# Substitutions in a minibinder against DivK

The target is DivK, a polar-differentiation response regulator from Betaproteobacteria. The site combines a helical surface with neighbouring loops, and the binder is a 63-residue protein with two helices.

Target sequence: MGRRLLLVEDDERSRRLLVDVLGYYGFEVVSVGSGEEAIEVARRSLPDAALLDIQLPGISGFEVLAALRSMQGTDRLPILAVTASVMHEERARILEAGFDAYVPKPVNIRELTELLQRLLPESGPHDRG

Starting binder sequence: MSVEELIEGAYEYFEEITPEYINKLKNASDEDFEKTAEDFIMRLKDVAQLFAELIKEKIKAEQ

Modelled complex:
Amino acid sequence: MGRRLLLVEDDERSRRLLVDVLGYYGFEVVSVGSGEEAIEVARRSLPDAALLDIQLPGISGFEVLAALRSMQGTDRLPILAVTASVMHEERARILEAGFDAYVPKPVNIRELTELLQRLLPESGPHDRG
Amino acid sequence: MSVEELIEGAYEYFEEITPEYINKLKNASDEDFEKTAEDFIMRLKDVAQLFAELIKEKIKAEQ
Repeated sequence: MGRRLLLVEDDERSRRLLVDVLGYYGFEVVSVGSGEEAIEVARRSLPDAALLDIQLPGISGFEVLAALRSMQGTDRLPILAVTASVMHEERARILEAGFDAYVPKPVNIRELTELLQRLLPESGPHDRG
Repeated sequence: MSVEELIEGAYEYFEEITPEYINKLKNASDEDFEKTAEDFIMRLKDVAQLFAELIKEKIKAEQ
């Protein structure tokens, strides 16, 4: 059952709220406030997916992506970008960099959980198969 | 955690950020004001979207 999420969000209050809500939807969330922490956590134990704010203090979400992809066993790790940007150019840049998907703000939890389910390597144990 | 507790958490988030952003806007320079206001609006949109989803969950749970 691959439901562990790495959440990277620098605002403590947003982080706390998202952890509670994603937990309600069945995810086991490990959350950090910086890209540097995200890399450290992933090095110790790979998540089943990562949700990265593009604009982080310190190293950016793009730098975190590059670091995660350099680790062994991350080729198929779903890594999603969270952004407030509505510009087509920014969305294209996100996907060209190697994010598996773009999650626009304001975050729709139902759409996010459906997206994560599609990107995970296995179907949930409660599906037909 | 229950849907009711999640709804209360979303409300608490709104209550926590509002006075902080009001204070930031009162003290903002002209060049920082627009950026701060846009950030506040985005956070309000996040919590509003979440309220809508949680309310739908609560209604389904009561059926």

On DivK, the site includes nonpolar L17, L18, V21, P106, V107 and I109, aromatic Y24, and polar or charged residues such as D11, R13, S14, D20 and R110. All structures and binding effects here come from computation, not measurement. Each round is compared with the parent sequence, the best design so far, and substitutions carry forward only if they improve on it.

## Round 1: Y13D

What happens when aspartate replaces Y13 in the binder's first helix?

The variant is a far poorer predicted binder. Y13 lies against target R13 and L17 and hydrogen bonds to S14, whereas with aspartate no reliable complex is modelled. A short, charged side chain probably cannot replace the ring's reach or its cover of the leucine.

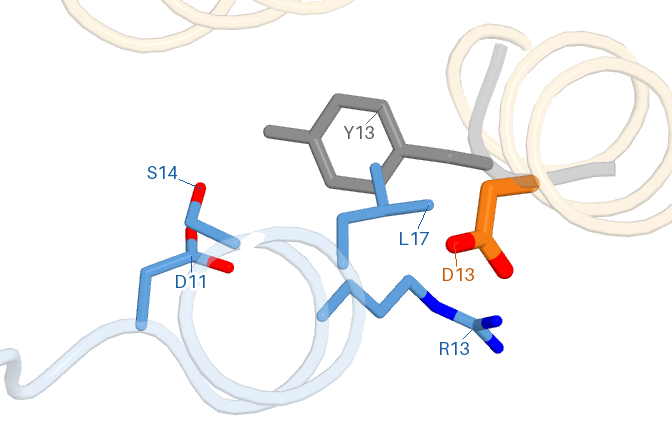
Y13D, with the old side chain gray, the new one orange, and target D11, R13, S14 and L17 blue. These views use one predicted model apiece and draw its polar contacts as dashes; only those that persist from model to model count as bonds in the text.

## Round 2: E20W

How does tryptophan compare with glutamate at position 20, further along that helix?

E20W gives a much poorer predicted binder. E20 forms a salt bridge with target R13, which neutral tryptophan cannot do. The variant's placement is uncertain, so either lost charge or added bulk could be responsible.

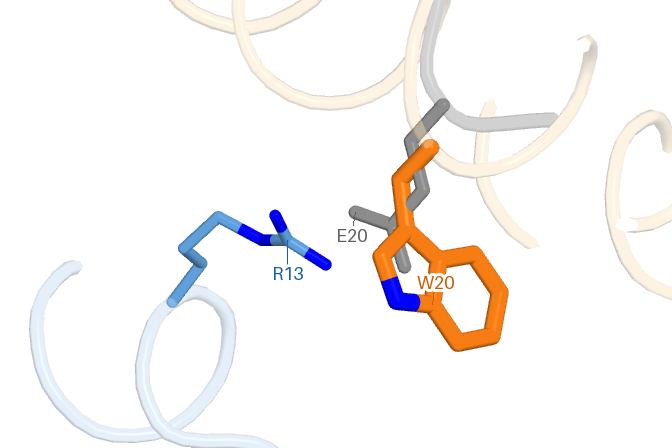
E20W overlaid on the parent's pose, beside target R13.

## Round 3: A61Q

What does glutamine do in place of A61, near the end of the second helix?

It makes a better predicted binder, and A61Q joins the parent sequence. Alanine has no lasting contact, but the longer glutamine hydrogen bonds to target Y24, plausibly securing this end of the helix. Binder Q49 also gains contact with target P106.

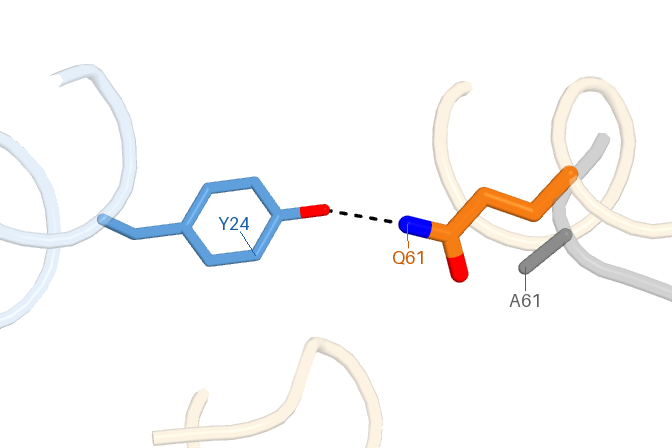
A61Q beside target Y24.

## Round 4: L6G

How does the design fare with glycine at first-helix position 6?

It is a far poorer predicted binder. L6 rests against target D20, V21 and Y24, and without it no convincing binding arrangement emerges. Glycine removes that packing surface and may also loosen the helix.

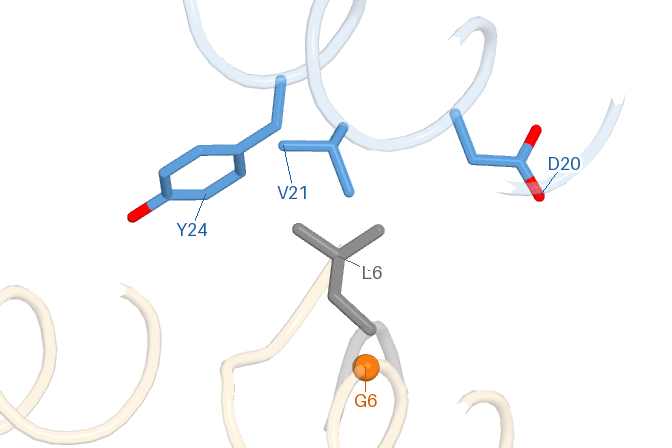
L6G overlaid on the parent's pose, with target D20, V21 and Y24.

## Round 5: E16Y

What follows from exchanging first-helix E16 for tyrosine?

A much poorer predicted binder results. E16 sits against target R13, while the variant has no dependable placement. Glutamate's negative charge probably suits this arginine-bearing stretch of DivK better than a bulky neutral ring.

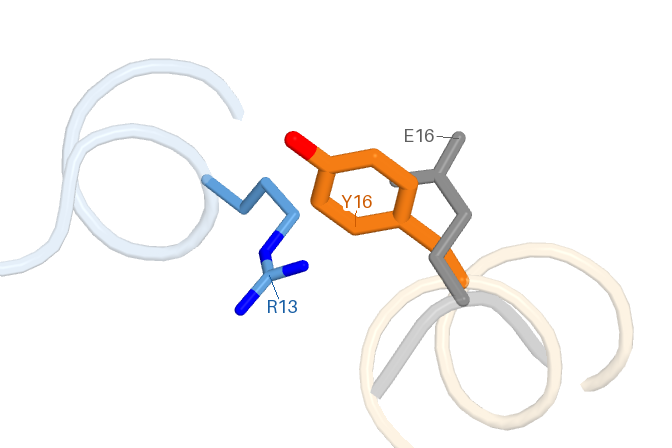
E16Y overlaid on the parent's pose, near target R13.

## Round 6: A10R and D46E

What is the effect of pairing A10R in the first helix with D46E in the second?

Together they make a far poorer predicted binder, with no well-defined complex. In the parent sequence, A10 grazes target L17, while D46 touches target P106 and hydrogen bonds to the V107 backbone. Arginine might crowd the interface, or the longer glutamate might misplace that bond; the pair cannot distinguish these.

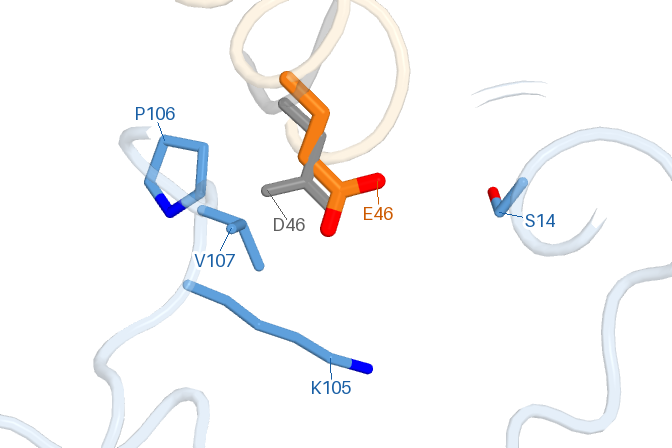
D46E among target S14, K105, P106 and V107.

## Round 7: M42Y

How does tyrosine serve in place of second-helix M42?

This variant is a poorer predicted binder. Methionine lies along target K105, whereas tyrosine only brushes P106, suggesting that a flexible chain fits this loop better than a rigid ring. Binder Q49 also loses contact with target P106. Binder K60 no longer sits near the like-charged target R110, but any relief appears insufficient.

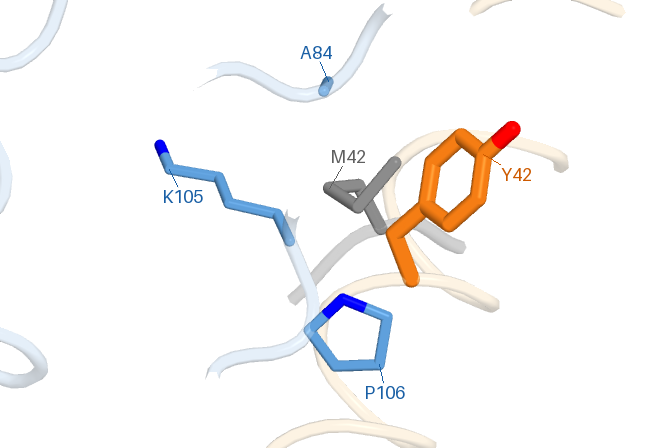
M42Y with target A84, K105 and P106.

## Round 8: Y13N and D46V

What if asparagine takes position 13 and valine position 46?

The result is a much poorer predicted binder. No reliable arrangement replaces the contacts of Y13 with target R13, S14 and L17, or of D46 with target P106 and V107. Loss of the ring would fit round 1, although valine's share is unknown.

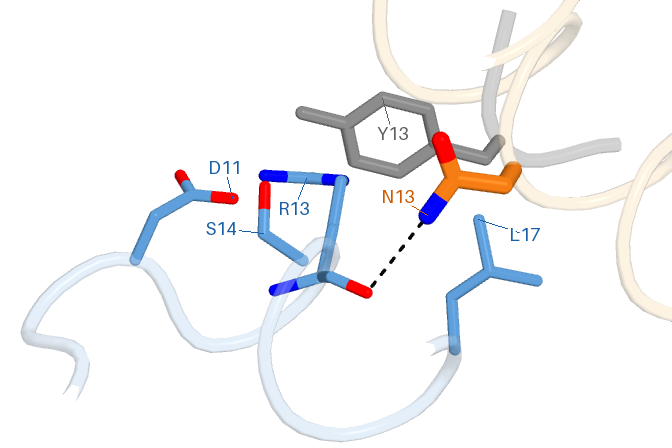
Y13N with target D11, R13, S14 and L17.

## Round 9: A10L

How does leucine compare with alanine at position 10?

A10L yields a far poorer predicted binder. Alanine just reaches target L17, and with leucine the binder cannot be placed with confidence. There is probably too little room for a larger side chain, even a nonpolar one, which would also fit A10R.

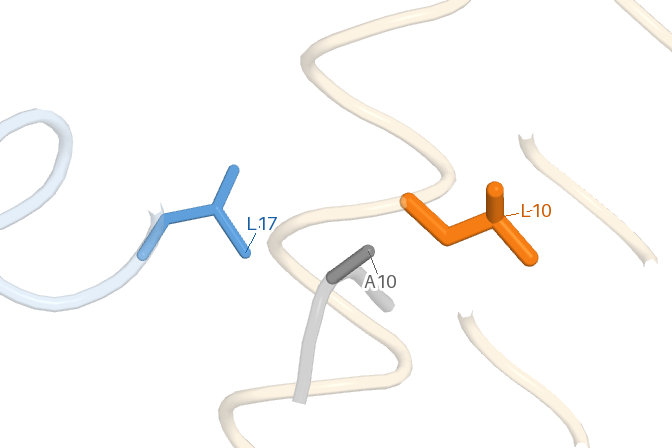
A10L beside target L17.

## Round 10: G9M and D46Q

What comes of combining first-helix G9M with D46Q?

The combination is a much poorer predicted binder, and its position on DivK is unresolved. G9 skims target L17, so methionine may crowd that spot, while glutamine may disturb the bond from D46 to the target V107 backbone. Neither effect is isolated.

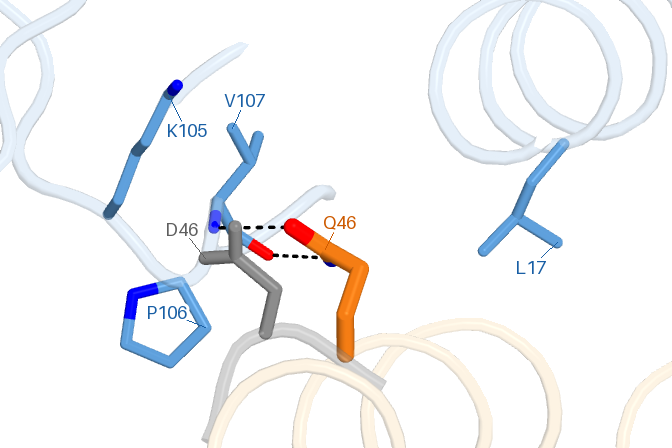
D46Q among target L17, K105, P106 and V107.

## Round 11: M1L

What happens when leucine replaces M1 in the binder's opening loop?

The design becomes a far poorer predicted binder. M1 leans on target D20, and the variant lacks a trustworthy complex. That contact does not readily explain so large an effect from a conservative substitution.

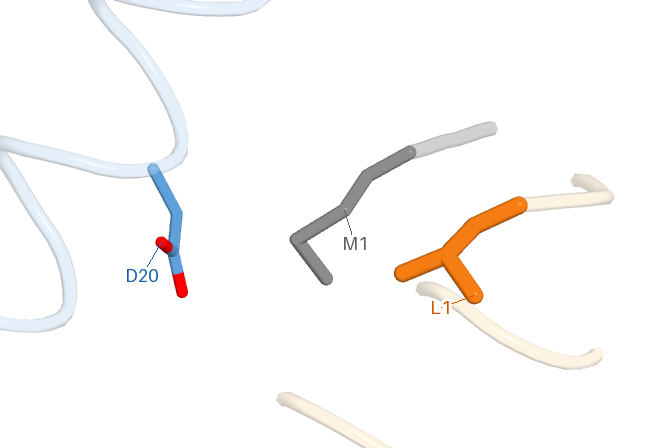
M1L overlaid on the parent's pose, beside target D20.

## Round 12: E16D and E57Y

How do E16D and the second-helix substitution E57Y fare together?

They produce a much poorer predicted binder, with no settled placement. E16 touches target R13, and E57 both contacts and hydrogen bonds to target Y24. Aspartate keeps the charge but may fall short, while tyrosine may be too bulky; either could account for the loss.

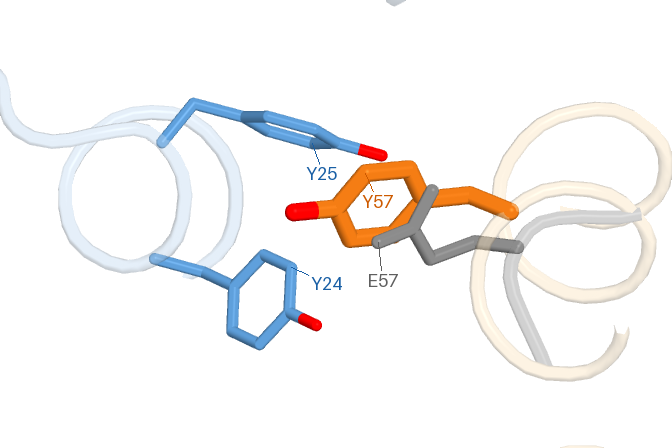
E57Y overlaid on the parent's pose, with target Y24 and Y25.

## Round 13: Q49G

What does glycine do at second-helix position 49?

Q49G is a poorer predicted binder. Glutamine meets target P106 and N108, whereas glycine keeps no consistent contact. Lost packing and a more flexible helix probably outweigh the accompanying separation of binder K60 from target R110.

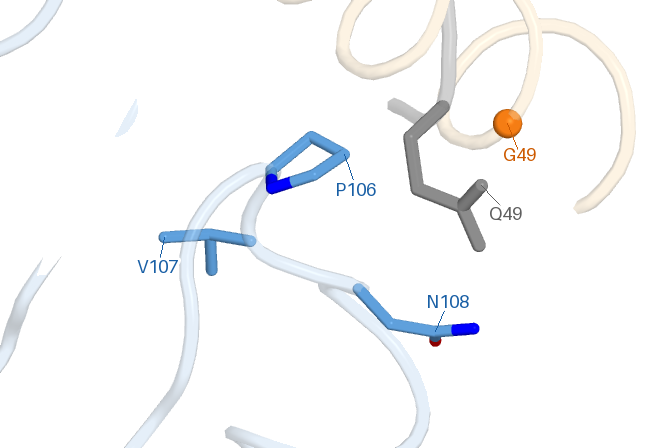
Q49G with target P106, V107 and N108.

## Round 14: E20P and E57I

What if proline enters at position 20 and isoleucine at 57?

This pair is a far poorer predicted binder, and its binding geometry is uncertain. Proline cannot reproduce the salt bridge from E20 to target R13, nor isoleucine the hydrogen bond from E57 to target Y24. Proline can also distort helices, but the separate costs are unknown.

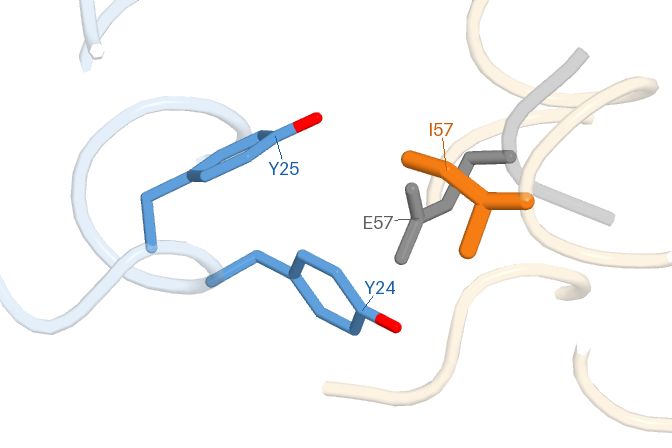
E57I beside target Y24 and Y25.

## Round 15: I7L and E34R

How does the design respond to I7L in the first helix and E34R in the second?

It is a better predicted binder, so both enter the parent sequence. Neither position consistently touches DivK before or after, although binder Y13 gains packing against target S14. An indirect effect on helix arrangement or overall charge is possible, but the contacts do not settle the cause or which substitution matters.

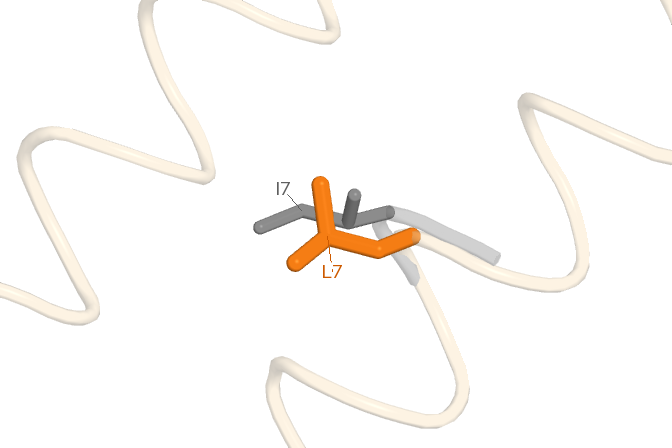
I7L, with no target residue near enough to draw.

## Round 16: E20Y and R43Y

What results from tyrosines at both position 20 and second-helix position 43?

They give a much poorer predicted binder, without a reliable complex. E20 pairs with target R13, while R43 forms a salt bridge with target D11 and a hydrogen bond to S14. Losing complementary charges is a plausible cause, though R43Y is not tested alone.

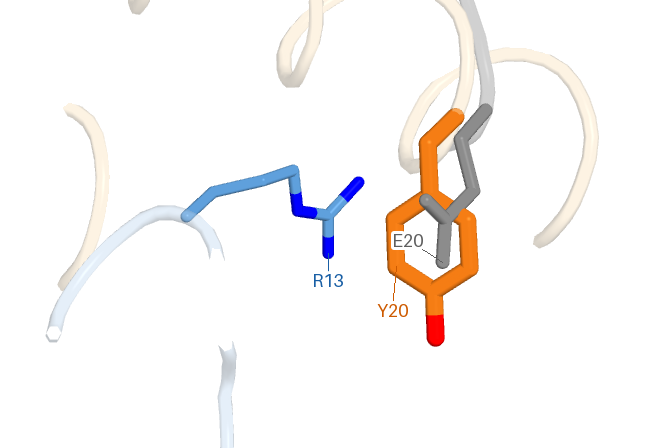
E20Y overlaid on the parent's pose, near target R13.

## Round 17: D46F

How does phenylalanine compare with aspartate at position 46?

D46F is a better predicted binder and is kept. Aspartate touches target P106 and hydrogen bonds to the V107 backbone; phenylalanine instead nestles against target L17, L18 and V107. Covering this nonpolar patch apparently outweighs losing that bond, along with the contacts of binder I17 with target R13 and binder E53 with target I109. Earlier substitutions here each came with another change, so they could not show that aspartate is needed.

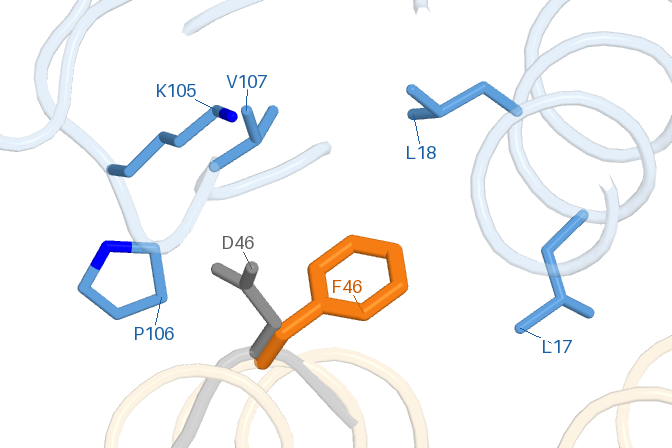
D46F among target L17, L18, K105, P106 and V107.

## The resulting design

The best design carries I7L, E34R, D46F and A61Q, and is a far better predicted binder than the start, with a confidently modelled interface.

Final sequence: MSVEELLEGAYEYFEEITPEYINKLKNASDEDFRKTAEDFIMRLKFVAQLFAELIKEKIKQEQ

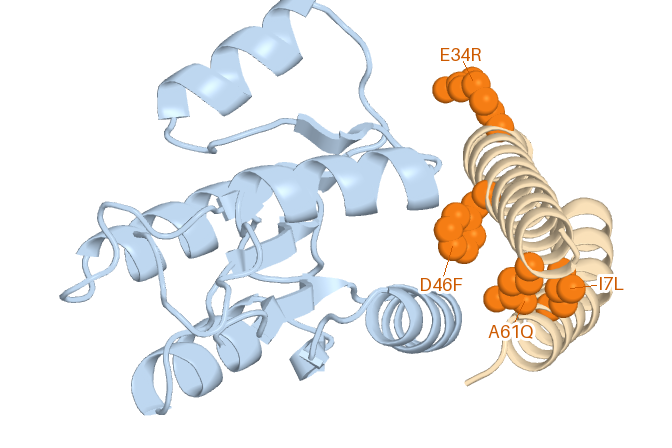
The final complex, with DivK pale blue, the binder pale orange, and side chains that differ from the start as orange spheres.

## What DivK wants from a binder

The predictions favor a nonpolar centre, with binder L6, Y13, F46 and L50 covering the target surface formed by L17, L18, V21, V107 and I109. Aromatic rings suit positions 13 and 46, and the tyrosine adds a hydrogen bond to target S14.

Around that centre, they favor complementary polar groups: glutamates at 16 and 20 facing target R13 and R16, and glutamine at 61 reaching target Y24. The best model also pairs binder R43, E53 and E57 with target D11, R110 and Y24 respectively, though no round isolates their contributions. Methionines at 1 and 42 are preferred to the alternatives tried.

The predictions disfavor glycine at binder positions 6 and 49, a short polar residue at 13, aromatic replacements at 16, 20 and 42, and added bulk at 10 and possibly 9. A large hydrophobic side chain seems to help only where DivK offers both nonpolar surface and room.